# Shaping a nanobody against human RPABC3

The surface this nanobody covers combines β-strands, neighbouring loops and a short helix, offering tyrosines, aliphatic side chains, acidic groups and exposed backbone. It belongs to human RPABC3, a subunit shared by RNA polymerases I, II and III. All structures and binding outcomes here are predicted rather than measured.

Target sequence: AGILFEDIFDVKDIDPEGKKFDRVSRLHCESESFKMDLILDVNIQIYPVDLGDKFRLVIASTLYEDGTLDDGEYNPTDDRPSRADQFEYVMYGKVYRIEGDETSTEAATRLSAYVSYGGLLMRLQGDANNLHGFEVDSRVYLLMKKLAF

Starting nanobody: QVQLQESGGGLVQAGGSLRLSCTTSGFTSSSNVLSWFRQAPGEEREFVGEIYGSGSNTRYADSVKGRFTISRDNAKNTFYLQMNSLKTEDTAVYYCARLLVANAYWEDEEAYHPWGQGTQVTVSS

Predicted starting complex, target first:
């Protein structure tokens, strides 16, 4: 209810094309299942990330744990439990592009979902079956927590 | 669940100093961003400053820069606002709040949850 995607990713490379801004790093990650590839911009002033880190990633349409839809406006007076309470880093963004053949019935079809978090990019790529919840122009939360392995 | 509680407010003479505390529970890492806001009677809440990262990175509103310092003590799960050279216009209820959405505009109250209950600071002339 409200979760569009979740997986555990391993940071395989950081800023492979060089660093353009001191406060942002571009992470290249692979899921532990080896079925998903992730490129993710992160504000490393707030959330430092090192090569080899593993993290849980959740993409959700709402921060309410019961799956209640929000209208895209976060209400600071609401005392209901938030998904964010279990995570270390949260961004809010908009799906702006989906590439691939969503109508294909072939099991090997890959899709790429692109999300902008106020100019910070995510590209989430893999099996179309894992990406059905993403729609162009929809608003999503990214929730991230490093794992201690 | 993350919870915040302010303390340390009170009455102080202009030119004096006061230290506020924000005790936290439920913070699971040093990655959380904490900000101080204040609200004078009849006015909207005003950003005072923030601290982020485990290295004590801070930022301040122009009106308090050079006079206020934010710090944290991870062992005590507590954030501090040291207020020096206080002026009567610093009179307000002071709140601490956690930045929930990391890419939101930092002055936007709607980006913060939870909020503390507030502690009153009164600066007399």
């Amino acid at each position: 209810a409200g979760i569009l995607f979740e997986d555990i990713f391993d940071v395989k490379d950081i800023d492979p094309e060089g660093k353009k801004f001191d406060r942002v790093s571009r992470l290249h990650c692979e899921s532990e299942s080896f079925k998903m590839d992730l490129i993710l911009d992160v504000n490393i002033q707030i959330y430092p990330v090192d090569l080899g880190d593993k993290f849980r990633l959740v993409i959700a349409s709402t921060l309410y744990e019961d799956g209640t839809l929000d209208d895209g406006e976060y209400n600071p007076t609401d005392d209901r439990p938030s998904r964010a309470d279990q995570f270390e880093y949260v961004m809010y963004g908009k799906v702006y592009r989906i590439e691939g053949d969503e109508t294909s019935t072939e099991a090997a079809t890959r899709l790429s979902a692109y999300v902008s978090y106020g100019g910070l990019l995510m590209r989430l790529q893999g099996d179309a079956n894992n990406l059905h919840g993403f729609e162009v122009d929809s608003r999503v939360y990214l929730l991230m927590k490093k794992l201690a392995f | 669940q993350v919870q915040l509680q302010e303390s340390g407010g009170g009455l102080v003479q202009a030119g004096g100093s006061l230290r506020l505390s924000c005790t936290t529970s439920g913070f699971t890492s040093s990655s959380n961003v904490l900000s101080w806001f204040r609200q004078a009677p009849g006015e909207e809440r005003e950003f005072v400053g923030e601290i982020y990262g485990s290295g004590s990175n801070t930022r301040y509103a122009d009106s308090v820069k050079g006079r206020f310092t934010i710090s944290r003590d991870n062992a005590k799960n507590t954030f501090y606002l040291q207020m020096n050279s206080l002026k009567t216009e610093d009179t307000a209820v002071y709140y601490c709040a956690r930045l929930l959405v990391a890419n939101a505009y930092w002055e936007d109250e709607e980006a913060y949850h939870p909020w503390g209950q507030g502690t009153q600071v009164t600066v007399s002339s």

Numbering runs sequentially along each chain, without an antibody scheme. Initially, the binder's CDR1 and CDR2 loops meet target Gln45, Ile46, Tyr47 and Glu88, while CDR3 lies along target Tyr89 to Tyr92. Each trial modifies the baseline, the best design so far, and is judged against it.

## Trial 1: T28W, L100D, N103M

Together, T28W, L100D and N103M reduce predicted binding and are discarded. In the baseline, binder Thr28 grazes target Glu88, binder Leu100 rests against target Tyr74 and Ala84, and binder Asn103 hydrogen-bonds to the backbone of target Tyr92 and Tyr117. The variant cannot be placed reliably. Aspartate may suit a nonpolar contact poorly, and methionine cannot replace an amide's hydrogen bonds, but no change is isolated.

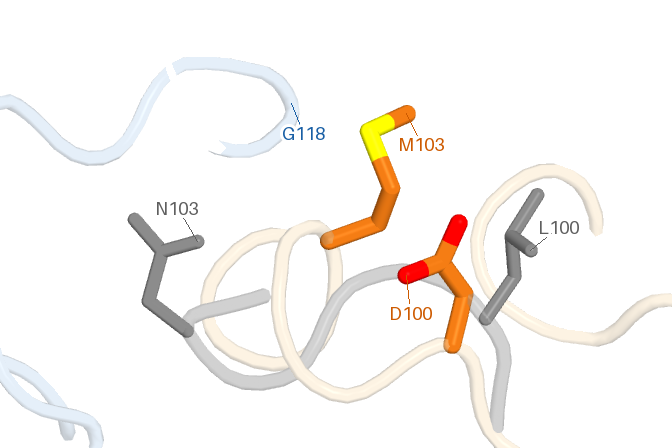
N103M and L100D near target Gly118, with the old binder overlaid on the new pose (old side chains gray, new orange, target blue). Dashes in these pictures mark polar contacts in a single prediction; the description keeps to bonds found in a majority of the models.

## Trial 2: A102V

A102V leaves predicted binding essentially unchanged, so alanine stays. Either CDR3 residue contacts target Tyr89 and forms a backbone hydrogen bond with target Val90. Valine also reaches target Ile46, but the pose shifts and binder Asn103 loses its bond to target Tyr92, perhaps offsetting the gain.

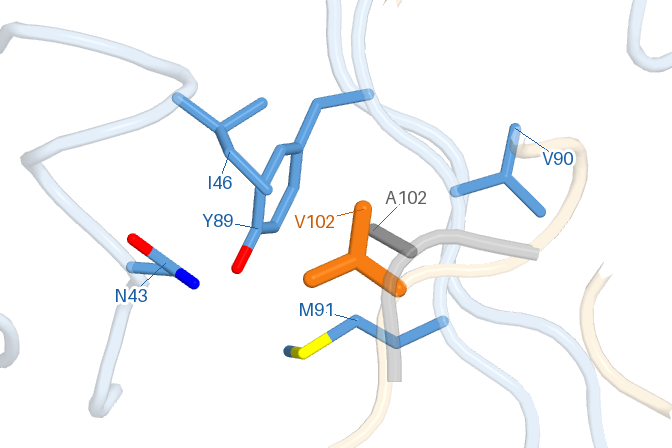
A102V among target Asn43, Ile46, Tyr89, Val90 and Met91.

## Trial 3: N32Y

With N32Y, predicted binding is about the same, and the baseline stands. This CDR1 asparagine has no stable target partner, and the tyrosine variant's pose is too uncertain to interpret.

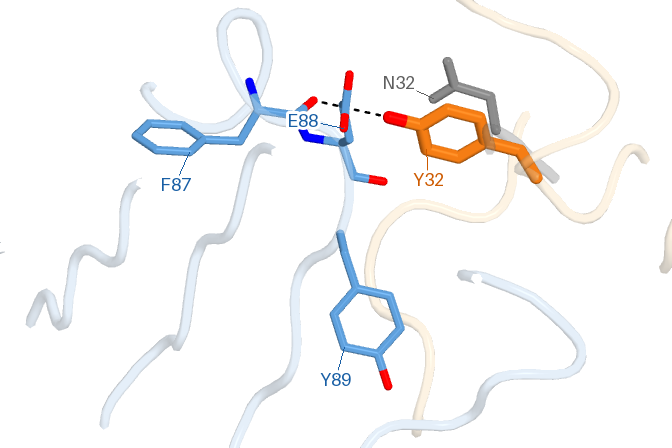
N32Y near target Phe87, Glu88 and Tyr89.

## Trial 4: S54N, W106R

S54N and W106R improve predicted binding, and both are carried forward. Position 54 in CDR2 makes no lasting contact either way. In CDR3, Arg106 brushes target Ile46, whereas tryptophan has no steady partner. So light a contact does not explain the gain.

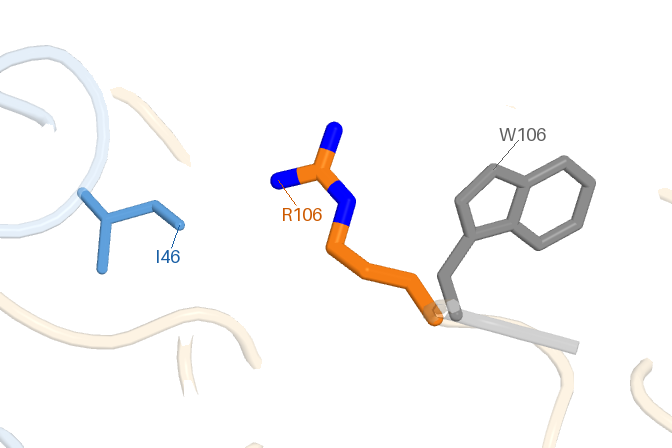
W106R beside target Ile46.

## Trial 5: S31N, N32Y, A102V

Predicted binding is slightly reduced by S31N, N32Y and A102V, so none is kept. Binder Asn31 sits more firmly on target Tyr47 than serine does, and binder Val102 adds target Ile46. Binder Tyr32, however, loses asparagine's faint contact with target Glu88. Added packing evidently need not help overall.

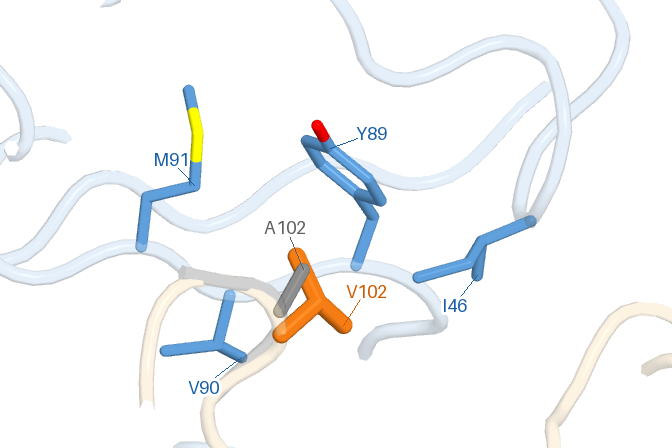
A102V with target Ile46, Tyr89, Val90 and Met91.

## Trial 6: R98L

R98L alone reduces predicted binding and is dropped. The CDR3 arginine hydrogen-bonds to the backbone of target Phe87, while leucine makes no stable contact. The position probably needs a long hydrogen-bond donor, and positive charge may suit this acidic neighbourhood.

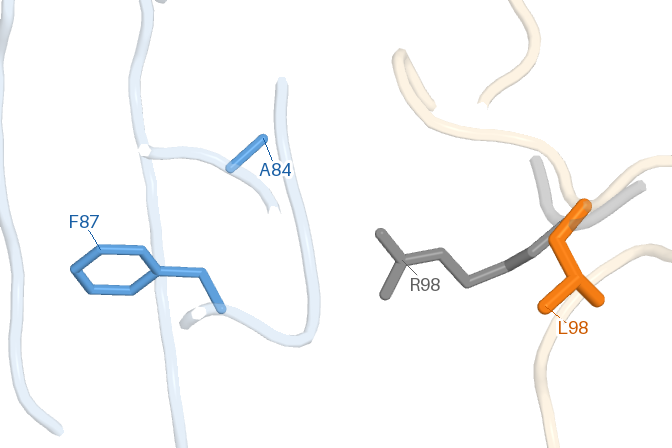
R98L near target Ala84 and Phe87.

## Trial 7: N57S, E109P, E110R

Combining N57S, E109P and E110R slightly improves predicted binding, giving a new baseline. Binder Ser57 and Pro109 make glancing new contacts with target Gln45 and Pro76, respectively. In CDR3, Glu110 sits near the like-charged target Glu73, and arginine turns that pairing into a salt bridge. Relief of repulsion is a plausible contributor, though the changes are not separated.

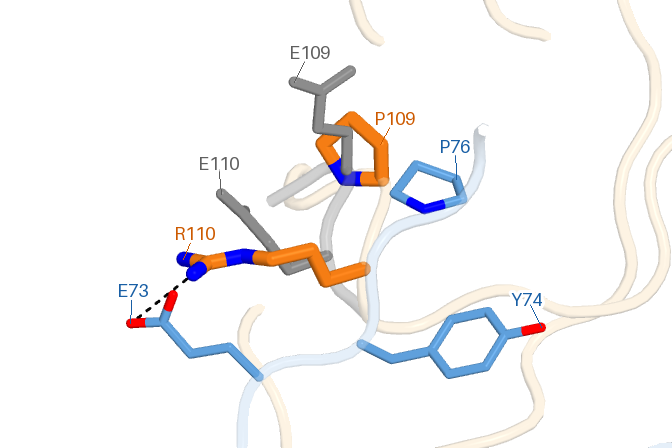
E110R and E109P with target Glu73, Tyr74 and Pro76.

## Trial 8: S57T, R98I

After S57T and R98I, predicted binding is reduced, and the baseline holds. Binder position 57 loses its light touch on target Gln45, and binder position 98 no longer reaches target Ala84 and Phe87. This echoes trial 6, suggesting that a shorter, nonpolar side chain replaces the arginine poorly.

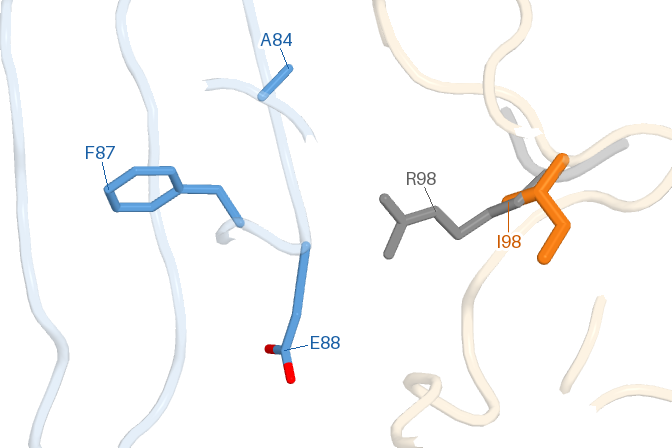
R98I near target Ala84, Phe87 and Glu88.

## Trial 9: S31L

S31L improves predicted binding and joins the baseline. The CDR1 serine skims target Ile46 and Pro48, yet leucine has no steady contact. The benefit may be indirect: binder Asn32 gains a hydrogen bond to the backbone of target Glu88, and framework Val2 settles against target Asp85, although other contacts are lost.

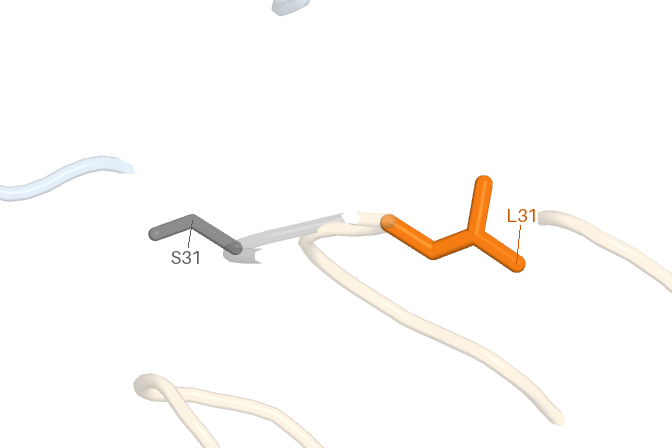
S31L, with the old binder overlaid on the new pose and no target residue close enough to draw.

## Trial 10: N32Y, R110S

With N32Y and R110S, predicted binding is slightly improved, and both are retained. Binder Tyr32 trades asparagine's hydrogen bond for broad packing across target Ile46, Tyr47, Pro48 and Glu88, a patch suited to an aromatic ring. Binder Ser110 gives up the salt bridge to target Glu73 and a backbone bond to target Tyr74. The bridge is thus dispensable here, and avoiding negative charge may matter more.

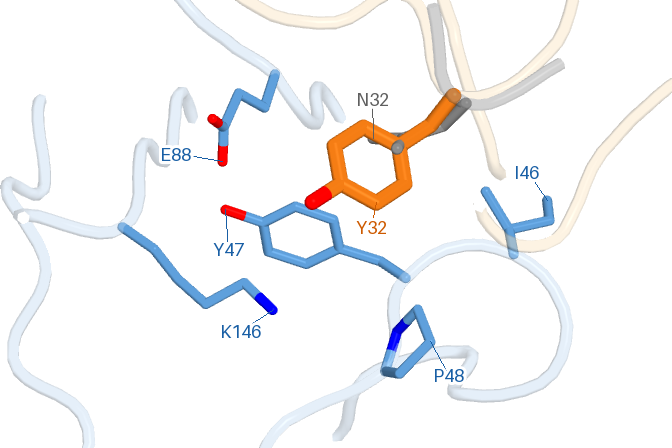
N32Y among target Ile46, Tyr47, Pro48, Glu88 and Lys146.

## Trial 11: S29I, A102V

S29I and A102V reduce predicted binding and are set aside. In CDR1, Ile29 loses serine's contact with target Glu88. Binder Val102 again reaches target Ile46, but binder Arg98 loses a salt bridge to target Asp85, and binder Leu100 leaves target Tyr74. These losses may outweigh the added packing.

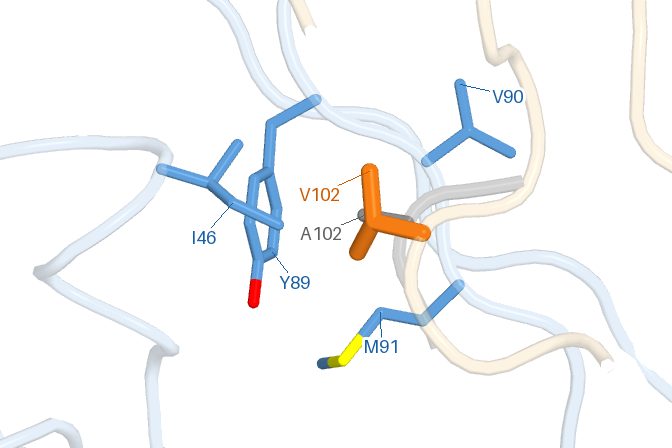
A102V beside target Ile46, Tyr89, Val90 and Met91.

## Trial 12: S29I, Y32N, A102V

S29I, Y32N and A102V leave predicted binding roughly unchanged and are not adopted. Binder Ile29 and Val102 behave as before, while binder Asn32 retains only a faint contact with target Glu88. The pose shifts, letting CDR2 Asn54 and Ser56 hydrogen-bond to target Gln45, which may compensate. Comparison with trial 11 suggests that the value of binder Tyr32 depends on its surroundings.

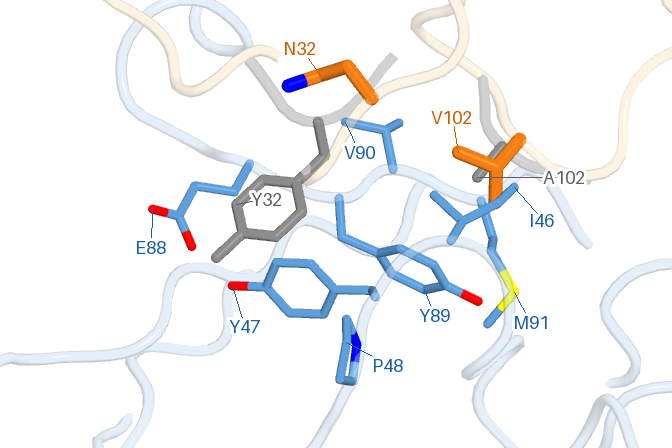
A102V and Y32N with target Ile46 to Pro48 and Glu88 to Met91.

## Trial 13: V101L

Predicted binding is improved by V101L, which is kept. The CDR3 valine lies against target Met91, whereas leucine reaches target Tyr92 and Tyr141. Its extra length probably lets it fit against these aromatic rings, and as a lone change it earns the credit.

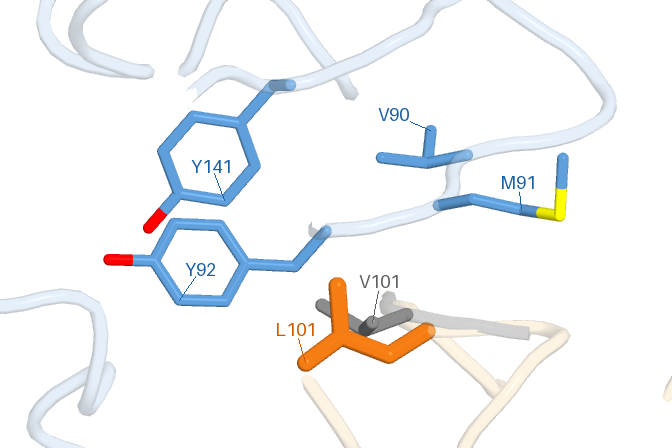
V101L among target Val90, Met91, Tyr92 and Tyr141.

## Trial 14: S30P, R98A, H113L

S30P, R98A and H113L greatly reduce predicted binding, so the baseline remains. Binder Pro30 loses a light contact with target Glu88, and binder Ala98 cannot form the salt bridge to target Asp85. In CDR3, Leu113 contacts target Tyr74 but forfeits histidine's hydrogen bond to the backbone of target Asp78. Losing these polar links probably matters, and proline may also constrain CDR1.

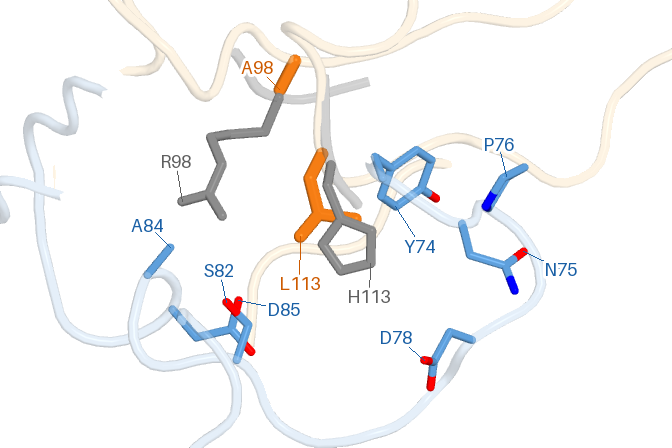
H113L and R98A near target residues including Tyr74, Asp78, Ala84 and Asp85.

## Trial 15: G53A, A102V

With G53A and A102V, predicted binding is sharply reduced, and neither is kept. In CDR2, Ala53 loses glycine's slight contact with target Gln45 and Ile46. Binder Val102 adds target Ile46 and Met91, while binder Ser29 loses its bond to target Gln86. Extra bulk may displace the loops, but the contacts do not explain so large a drop.

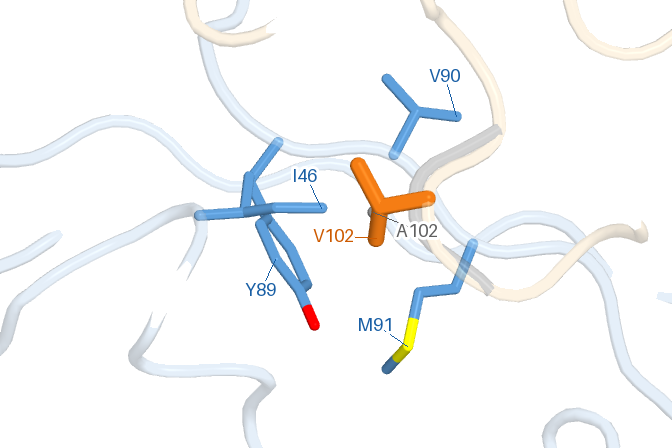
A102V amid target Ile46, Tyr89, Val90 and Met91.

## The resulting design

The best design comes from trial 13 and carries S31L, N32Y, S54N, N57S, V101L, W106R, E109P and E110S. Its predicted binding is greatly improved over the start, and its interface is modelled with confidence.

Final nanobody: QVQLQESGGGLVQAGGSLRLSCTTSGFTSSLYVLSWFRQAPGEEREFVGEIYGNGSSTRYADSVKGRFTISRDNAKNTFYLQMNSLKTEDTAVYYCARLLLANAYREDPSAYHPWGQGTQVTVSS

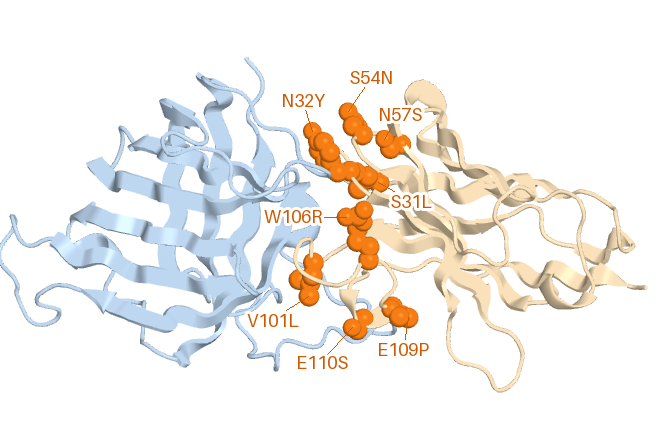
The final complex, with the target pale blue, the binder pale orange and side chains that differ from the start as orange spheres.

## What this target wants

The predictions favor a CDR3 that combines nonpolar packing with hydrogen bonds to target backbone. Binder Leu100 covers target Leu63 and Tyr74, and binder Leu101 meets target Tyr92 and Tyr141. The binder's small Ala102 pairs with target Val90, and its Asn103 amide bonds to target Tyr92 and Tyr117. Alongside, binder Arg98 supplies positive charge for target Asp85, and binder His113 bonds to target Asp78.

In CDR1, the favored combination is a small, polar Ser29 for target Gln86 and Lys145, a leucine at position 31 that seems to act indirectly, and a context-dependent Tyr32 over target Ile46 to Pro48.

The predictions argue against nonpolar replacements for binder Arg98 and, less firmly, against acidic residues at binder positions 100 and 110 or extra bulk at 53. Valine at binder position 102 adds contacts, yet no design carrying it improves predicted binding.